A mostly helical site on the target, an HNH endonuclease, poses a problem of mixed chemistry. Aromatic rings lie among very small residues and charged side chains, so a binder must cover an uneven, greasy surface without stranding polar groups away from water. The binder here is a nanobody. All structures are computed, and each effect on binding is a judgment drawn from a modelled interface rather than a measurement.

Target: MYEVICDYCNIATRLAKGSEIYPHRPDLSSLNFYLCDSCGAYVGCHKNGDGKRPLGRVADEELRKAKSKAHAAFDPLWKSGRMPRGAAYSALAKSMGIYKEQCHIGMFNVEQCEYVVAWCEGFYL

Starting nanobody: QLQLVESGGGLVQAGGSMRLSCAASRNIDRLETGWHRQAPGKQRELVAKILRRFTFYADSVKGRFTISRDNTKNTVYLQMNSLKVEDTAVYYCAAFEHFDPHEYWGQGTQVTVSS

Modelled complex:
């Protein structure tokens, strides 16, 4: 059982279904989300296992957009086969001055996500 | 290739200020660039770096040094305030390409802080 706290409101989130979060997306309706009833921030879950392991920290719209942009910039570096995933994350962590085990985009704040985008732009010189 | 040329070093009294400049031979806007220093008998250490709008500083210089960049002049600056004798070192400008890590280094400029 996961206890997922909203960092914005410092309260426990509620497990909700995708039908509540994305009412116009029937393909998501049965998926689990952790929702903050106070501010409306949420996070989805991994598909594996019981489908209740959170993907990362609970995020408002700004952070969700920032994570999406960071993944869109970063993931092709390793998904394309250009470099191994581990090497991509090691290089990013080194640039950010953090330990590799802390280098997870799903756990980043907005500023860190924006750093990822800027860092990825350096591959196109 | 990329060439980096430092300027602005010299002798300064403790408590004083100095500004280093690093002129690049081409656009460095998307490169991670910065300043390292090496005191006699010590290993080279990162002082400050800048990537786009993001800056990082060594703990020993936080609040005293400011890195900045003028993209129209392809130049990186290090403003050093409240200088201490332990800031005495050769200061090197560096730039780093991310994909195939290739480091470009300047020739270095001596900074000497007298008591």
């Amino acid at each position: 059982m996961y206890e997922v706290i909203c960092d914005y409101c410092n309260i426990a989130t509620r497990l909700a279904k995708g039908s509540e979060i994305y009412p116009h997306r029937p393909d998501l309706s049965s998926l689990n989300f952790y929702l903050c009833d106070s501010c409306g921030a949420y996070v989805g879950c991994h598909k594996n296992g019981d489908g209740k392991r959170p993907l990362g920290r609970v995020a408002d719209e700004e952070l969700r957009k920032a994570k999406s942009k960071a993944h869109a910039a970063f993931d092709p570096l390793w998904k394309s086969g250009r470099m191994p995933r581990g090497a991509a994350y090691s290089a990013l962590a080194k640039s950010m001055g953090i330990y590799k085990e802390q280098c997870h985009i799903g756990m980043f704040n907005v500023e860190q996500c924006e750093y990822v985008v800027a860092w990825c732009e350096g591959f196109y010189l | 290739q990329l060439q980096l040329v430092e300027s602005g070093g010299g002798l300064v009294q403790a408590g004083g200020s100095m500004r280093l400049s690093c002129a690049a031979s081409r656009n460095i806007d998307r490169l991670e660039t910065g300043w390292h220093r090496q005191a006699p008998g010590k290993q080279r250490e990162l002082v400050a770096k800048i990537l786009r709008r993001f800056t990082f500083y060594a703990d020993s210089v936080k609040g005293r040094f400011t890195i900045s960049r003028d993209n129209t002049k392809n130049t990186v600056y290090l403003q050093m305030n409240s200088l201490k004798v332990e800031d005495t070192a050769v200061y090197y400008c560096a730039a780093f390409e991310h994909f195939d890590p290739h480091e470009y280094w300047g020739q270095g400029t001596q900074v000497t802080v007298s008591s």

Numbering is sequential along each chain and follows no antibody scheme. Each variant is made from, and compared with, the parent sequence, meaning the best design so far.

## Variant 1: Phe54Val

In the binder's CDR2, Phe54 rests against target Glu111, Glu114, Tyr115 and Ala118. Phe54Val is expected to lower affinity sharply and is not kept. The variant has no reliable modelled placement, perhaps because valine leaves a gap in this setting.

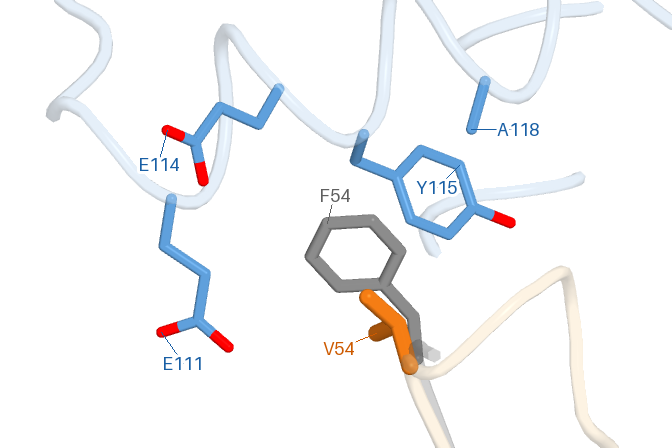
Phe54Val laid onto the parent's pose near target Glu111, Glu114, Tyr115 and Ala118, with the old side chain gray, the new orange and target residues blue. These views use one predicted model apiece and draw its polar contacts as dashes; the discussion ignores those that don't recur across predictions.

## Variant 2: Leu51Val, Phe54Val, Phe56Leu

Phe54Val returns with Leu51Val and Phe56Leu. Binder Leu51 touches target Tyr115, Ala118 and Trp119, while binder Phe56 meets only Tyr115. The combination likely favors complex formation and becomes the parent sequence.

The nanobody shifts. Both valines sit against target Tyr115 and Ala118, and Leu56 reaches target Met96, Glu111, Gln112 and Tyr115. Binder Glu32 gains a hydrogen bond to target Trp119, and framework Leu46 meets target Met96 and Gly97, while binder Arg30 and Leu31 let go. Smaller side chains may together permit a different seating, but no single mutation can take the credit.

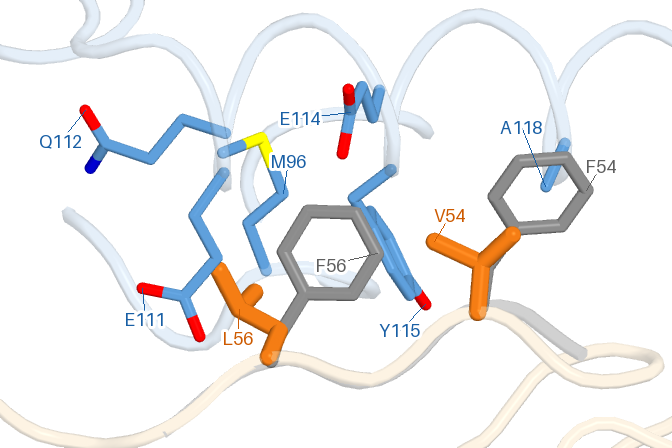
Phe54Val and Phe56Leu, with the old binder laid onto the new pose, near target Met96, Tyr115 and Ala118.

## Variant 3: Leu56His

Leu56His puts a polar ring where leucine contacts target Met96, Glu111, Gln112 and Tyr115. The variant is predicted to lose much of its affinity and is dropped. No dependable bound arrangement emerges; histidine probably suits the methionine and tyrosine surfaces poorly.

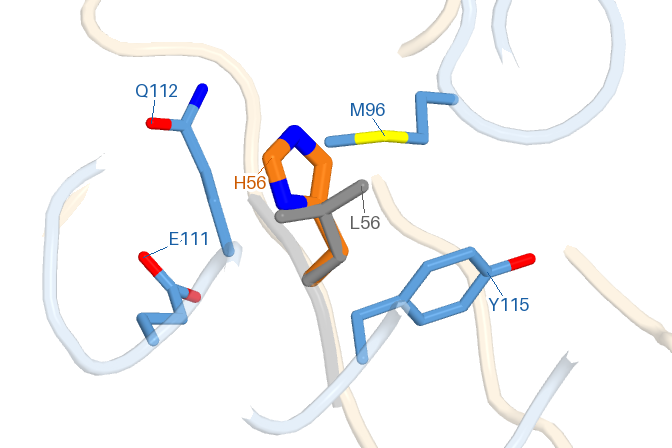
Leu56His laid onto the parent's pose beside target Met96, Glu111, Gln112 and Tyr115.

## Variant 4: Val51Trp

Binder Val51 lies against target Tyr115 and Ala118. Introducing Val51Trp keeps predicted affinity about the same, so valine stays. Tryptophan adds packing with target Trp119 and a hydrogen bond to the Ala118 backbone. Losses elsewhere, including binder Leu46 against target Met96, may offset the gains.

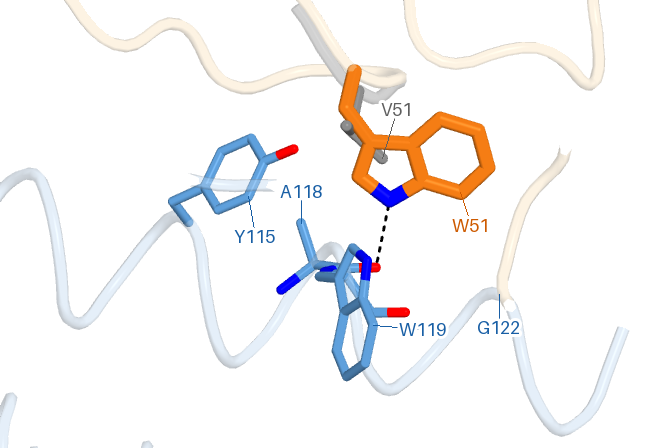
Val51Trp with target Tyr115, Ala118, Trp119 and Gly122.

## Variant 5: Arg53Thr, His98Phe, Asp100Thr

Arg53Thr and Asp100Thr replace residues with no lasting target contact. His98Phe, in CDR3, replaces a ring that touches target Trp119, Gly122 and Phe123 and hydrogen-bonds to the Trp119 backbone. Modelled engagement of the target intensifies, and all three mutations are carried forward.

Phe98 covers target Trp119, Gly122 and Leu125. Binder Phe99 adds contact with target Leu77 and Trp119, and binder Arg52 bonds to the target's Ala118 backbone. A nonpolar ring plausibly suits this patch, though the threonines may also contribute.

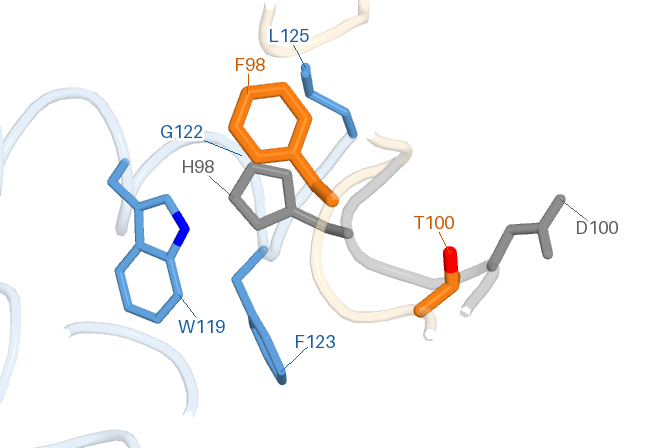
His98Phe and Asp100Thr with target Trp119, Gly122, Phe123 and Leu125.

## Variant 6: Leu56Thr

Leu56Thr shortens the side chain spanning target Met96, Glu111, Gln112 and Tyr115. It is predicted to fall far short of the parent sequence and is discarded. The binder cannot be placed with confidence. Taken with histidine, this suggests that position 56 needs a sizeable nonpolar group.

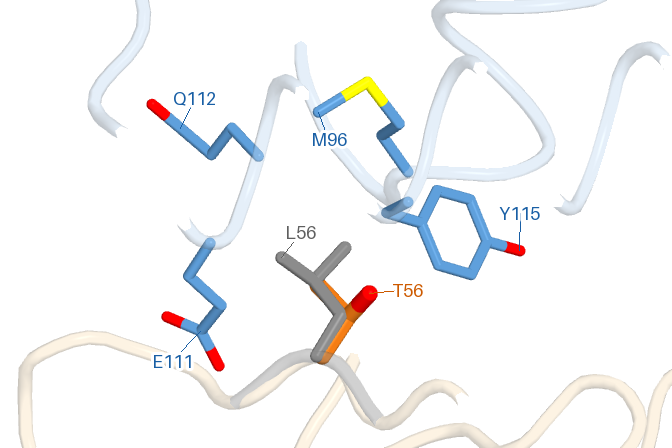
Leu56Thr laid onto the parent's pose beside target Met96, Glu111, Gln112 and Tyr115.

## Variant 7: Arg52Asn, Phe98Trp, Phe99Trp

Arg52Asn replaces the arginine that bonds to the target's Ala118 backbone and forms a salt bridge with its Glu121. Phe98Trp and Phe99Trp enlarge the rings around target Trp119 and Gly122. The set is expected to lower affinity and is not kept.

Asn52 makes no lasting contact and Trp99 retains only target Phe123, although Trp98 stays packed and bonds to the target's Trp119 backbone. The losses at 52 or 99 may outweigh that new bond.

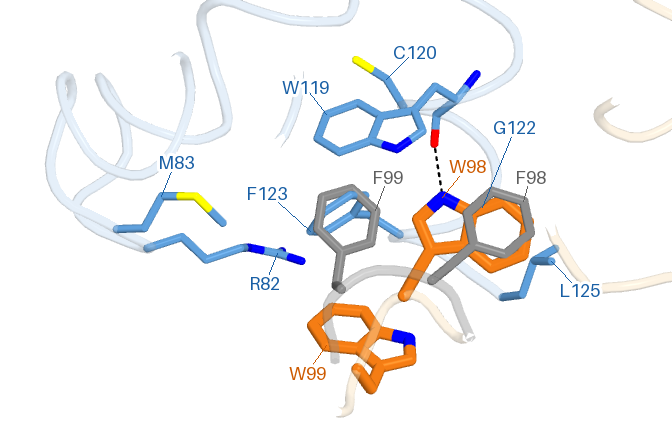
Phe98Trp and Phe99Trp near target Arg82, Trp119, Gly122 and Phe123.

## Variant 8: Lys49Leu, Arg52Trp, Phe98His

Lys49Leu replaces a lysine that bonds to the backbone of target Ser95 and leans on Tyr115. Arg52Trp changes the partner of target Glu121, and Phe98His restores histidine beside target Trp119. Together they likely disfavor complex formation strongly, and the parent sequence stands. No convincing complex is modelled. Losing two charged hydrogen-bond donors could be responsible, but the effects cannot be separated.

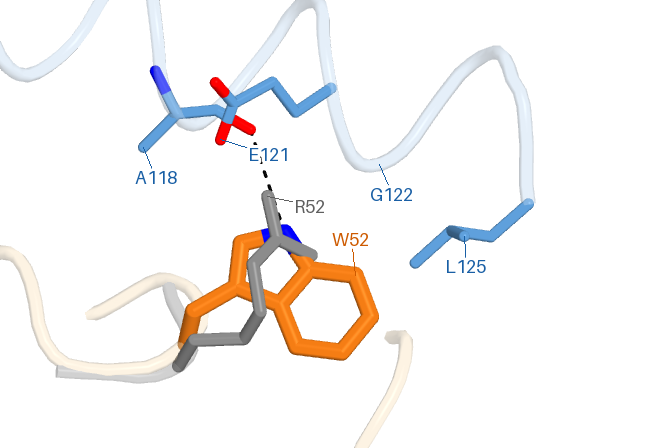
Arg52Trp with target Ala118, Glu121, Gly122 and Leu125.

## Variant 9: Glu32Asp, Arg52Ser, Phe99Ser

Glu32Asp shortens a CDR1 acid that hydrogen-bonds to target Ser95, Tyr115 and Trp119. Arg52Ser replaces the partner of target Glu121, and Phe99Ser removes a ring touching target Leu77, Trp119, Gly122 and Phe123. The variant roughly keeps its predicted affinity and is not adopted.

Neither serine holds the target. Asp32 still bonds to Ser95 and Tyr115 but merely rests against Trp119, and binder Lys49 loses its backbone bond. The contacts do not explain why these losses cost so little.

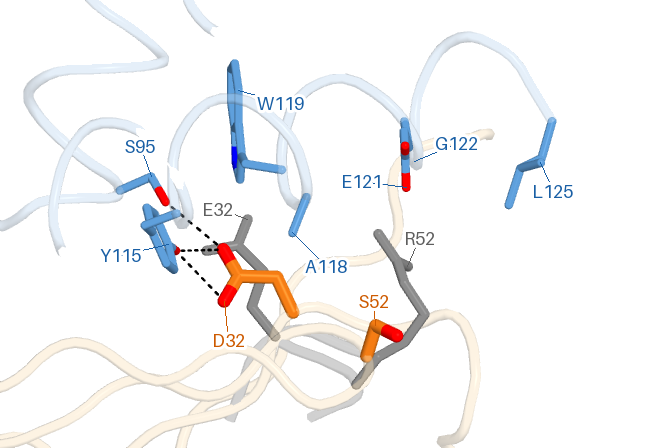
Glu32Asp and Arg52Ser near target Ser95, Tyr115, Trp119 and Glu121.

## Variant 10: Glu32Phe, Arg52Phe, Val54Met

Glu32Phe and Arg52Phe replace the polar partners of target Ser95 and Glu121, while Val54Met lengthens the residue on target Tyr115 and Ala118. Introducing them greatly lowers computed affinity, and none is retained. The binder finds no well-defined position, possibly because phenyl rings cannot replace the lost hydrogen bonds, though methionine may also fit poorly.

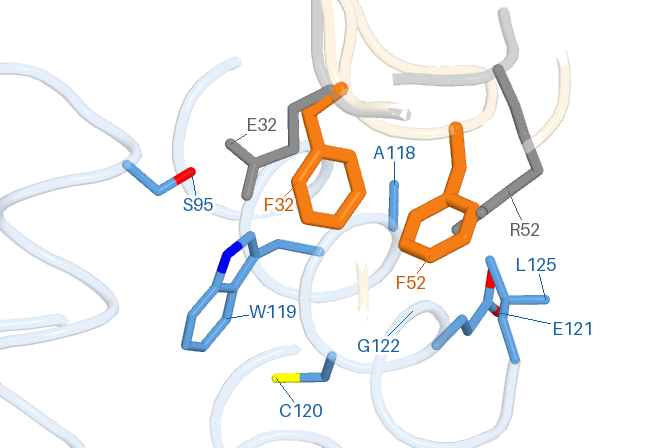
Glu32Phe and Arg52Phe laid onto the parent's pose near target Ser95, Trp119 and Glu121.

## Variant 11: Thr55Asn

Thr55Asn alters a residue that only grazes target Glu111. Predicted engagement wanes steeply, so threonine stays. Asn55 has no stable target partner, binder Leu56 loses target Gln112, and the backbone of binder Tyr57 loses its bond to Glu111. Threonine, whose branched side chain favors an extended backbone, may help position these neighbors.

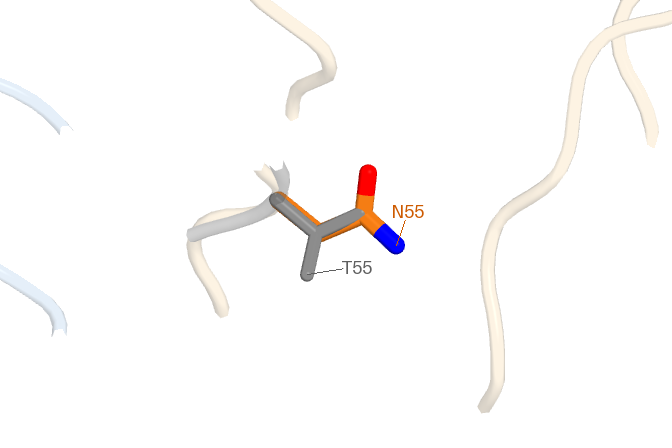
Thr55Asn, with no target residue near enough to be drawn.

## Variant 12: Pro101Glu

Pro101Glu replaces a CDR3 proline that makes no persistent target contact. It is predicted to outperform the parent sequence and is carried forward.

Glu101 and binder Phe98 now lie against target Phe123, and binder Arg52 adds packing with target Ala118 and Leu125. In exchange, Phe98 leaves Leu125, and binder Phe99 leaves target Leu77 and Trp119. Glutamate forms no salt bridge here, so the benefit may come from its methylene groups or from releasing proline's constraint on the loop.

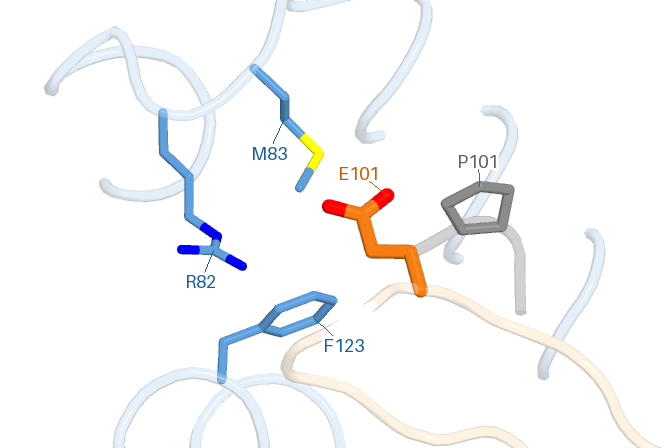
Pro101Glu, with the old binder laid onto the new pose, near target Arg82, Met83 and Phe123.

## Variant 13: Glu32Asp

Glu32Asp now comes alone, shortening the acid bonded to target Ser95, Tyr115 and Trp119. It is expected to lower affinity substantially and is dropped. Aspartate misses Trp119, and binder Leu46, Arg52 and Phe98 lose some packing. Reach seems to matter in this setting, although variant 9 tolerates the same mutation among different residues.

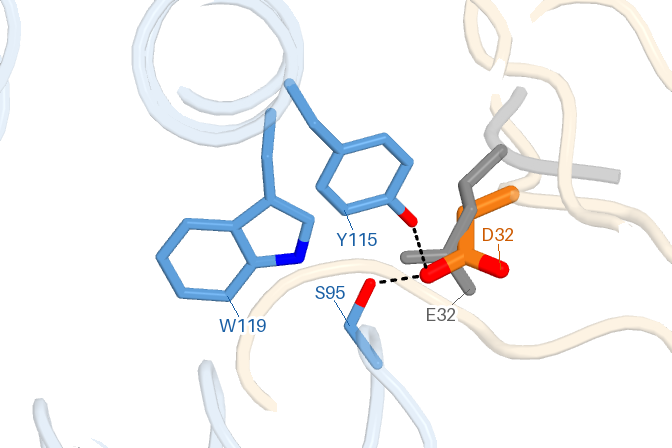
Glu32Asp with target Ser95, Tyr115 and Trp119.

## Variant 14: Val54His

Binder Val54 sits on target Tyr115 and Ala118. Val54His likely disfavors complex formation by a wide margin, and valine stays. Histidine keeps Ala118 but trades Tyr115 for target Glu114, suggesting that a polar ring fits this seating poorly.

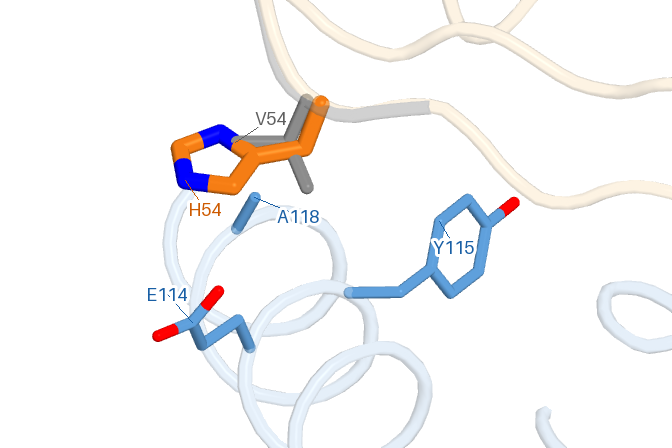
Val54His with target Glu114, Tyr115 and Ala118.

## Variant 15: Arg52Tyr

Binder Arg52 pairs with target Glu121, bonds to the Ala118 backbone and lies along Ala118 and Leu125. The Arg52Tyr variant loses a great deal of predicted affinity and is set aside. Tyrosine only brushes this surface. Since variant 9 tolerates serine here, an awkward rigid ring may matter alongside the missing charge.

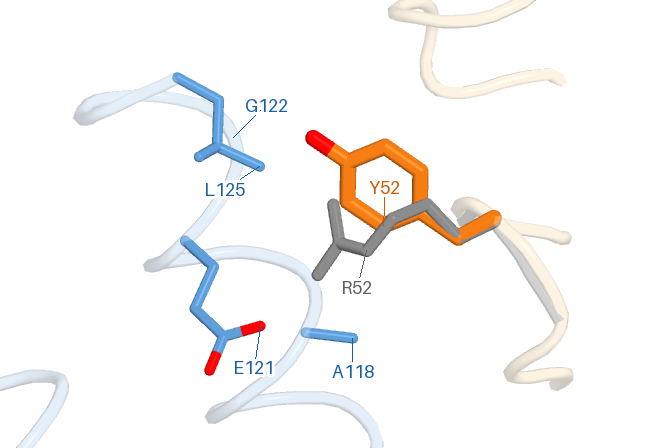
Arg52Tyr with target Ala118, Glu121, Gly122 and Leu125.

## Variant 16: Val54Thr

Val54Thr swaps a methyl for a hydroxyl on the residue touching target Tyr115 and Ala118. Introducing it leaves computed affinity about level, and the parent sequence stands. Threonine preserves both contacts, suggesting that compact, branched shape matters more here than strict hydrophobicity.

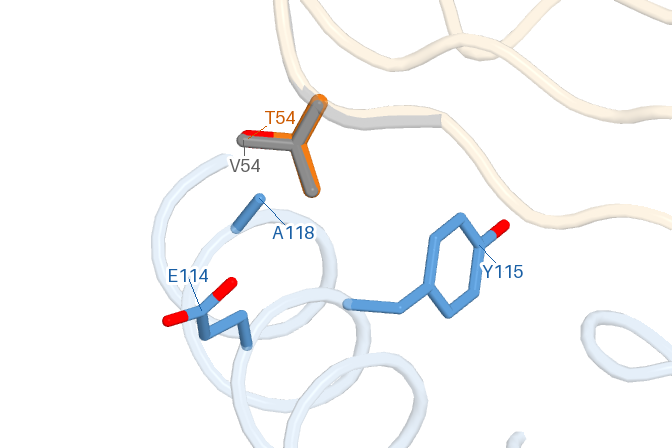
Val54Thr with target Glu114, Tyr115 and Ala118.

## What the target asks of a binder

The best design is variant 12, which carries Leu51Val, Arg53Thr, Phe54Val, Phe56Leu, His98Phe, Asp100Thr and Pro101Glu. Its interface is modelled with confidence and predicted to be far better than the starting one.

Final nanobody: QLQLVESGGGLVQAGGSMRLSCAASRNIDRLETGWHRQAPGKQRELVAKIVRTVTLYADSVKGRFTISRDNTKNTVYLQMNSLKVEDTAVYYCAAFEFFTEHEYWGQGTQVTVSS

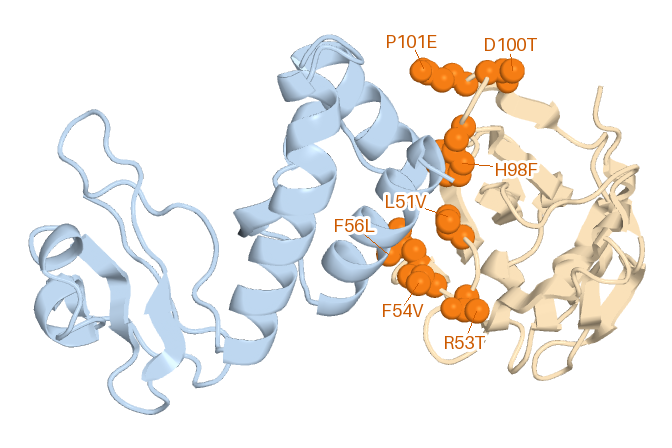
The whole final complex, with the target pale blue, the binder pale orange and side chains that differ from the start as orange spheres.

The predictions favor aliphatic packing around target Tyr115 and Ala118, supplied by binder Val51, Val54 and Leu56 as a set. Within that set, position 51 also accepts tryptophan, 54 prefers a compact branched residue, and 56 prefers leucine to the polar residues tried. Around target Trp119, Gly122 and Phe123, they favor an aromatic residue at binder position 98, with glutamate rather than proline at 101.

Polar contacts frame this packing. Binder Glu32 reaches target Ser95, Tyr115 and Trp119, and binder Lys49 bonds to the Ser95 backbone. Binder Arg52, Lys62 and Glu103 pair with target Glu121, Glu111 and Lys94 respectively, though the last two pairs are untested.

The predictions argue against aromatic residues at binder position 52, histidine at 54, asparagine at 55, histidine or threonine at 56, and shortening Glu32 alone. They also favor judging each mutation in its setting, since Phe54Val is costly by itself yet belongs to the best design.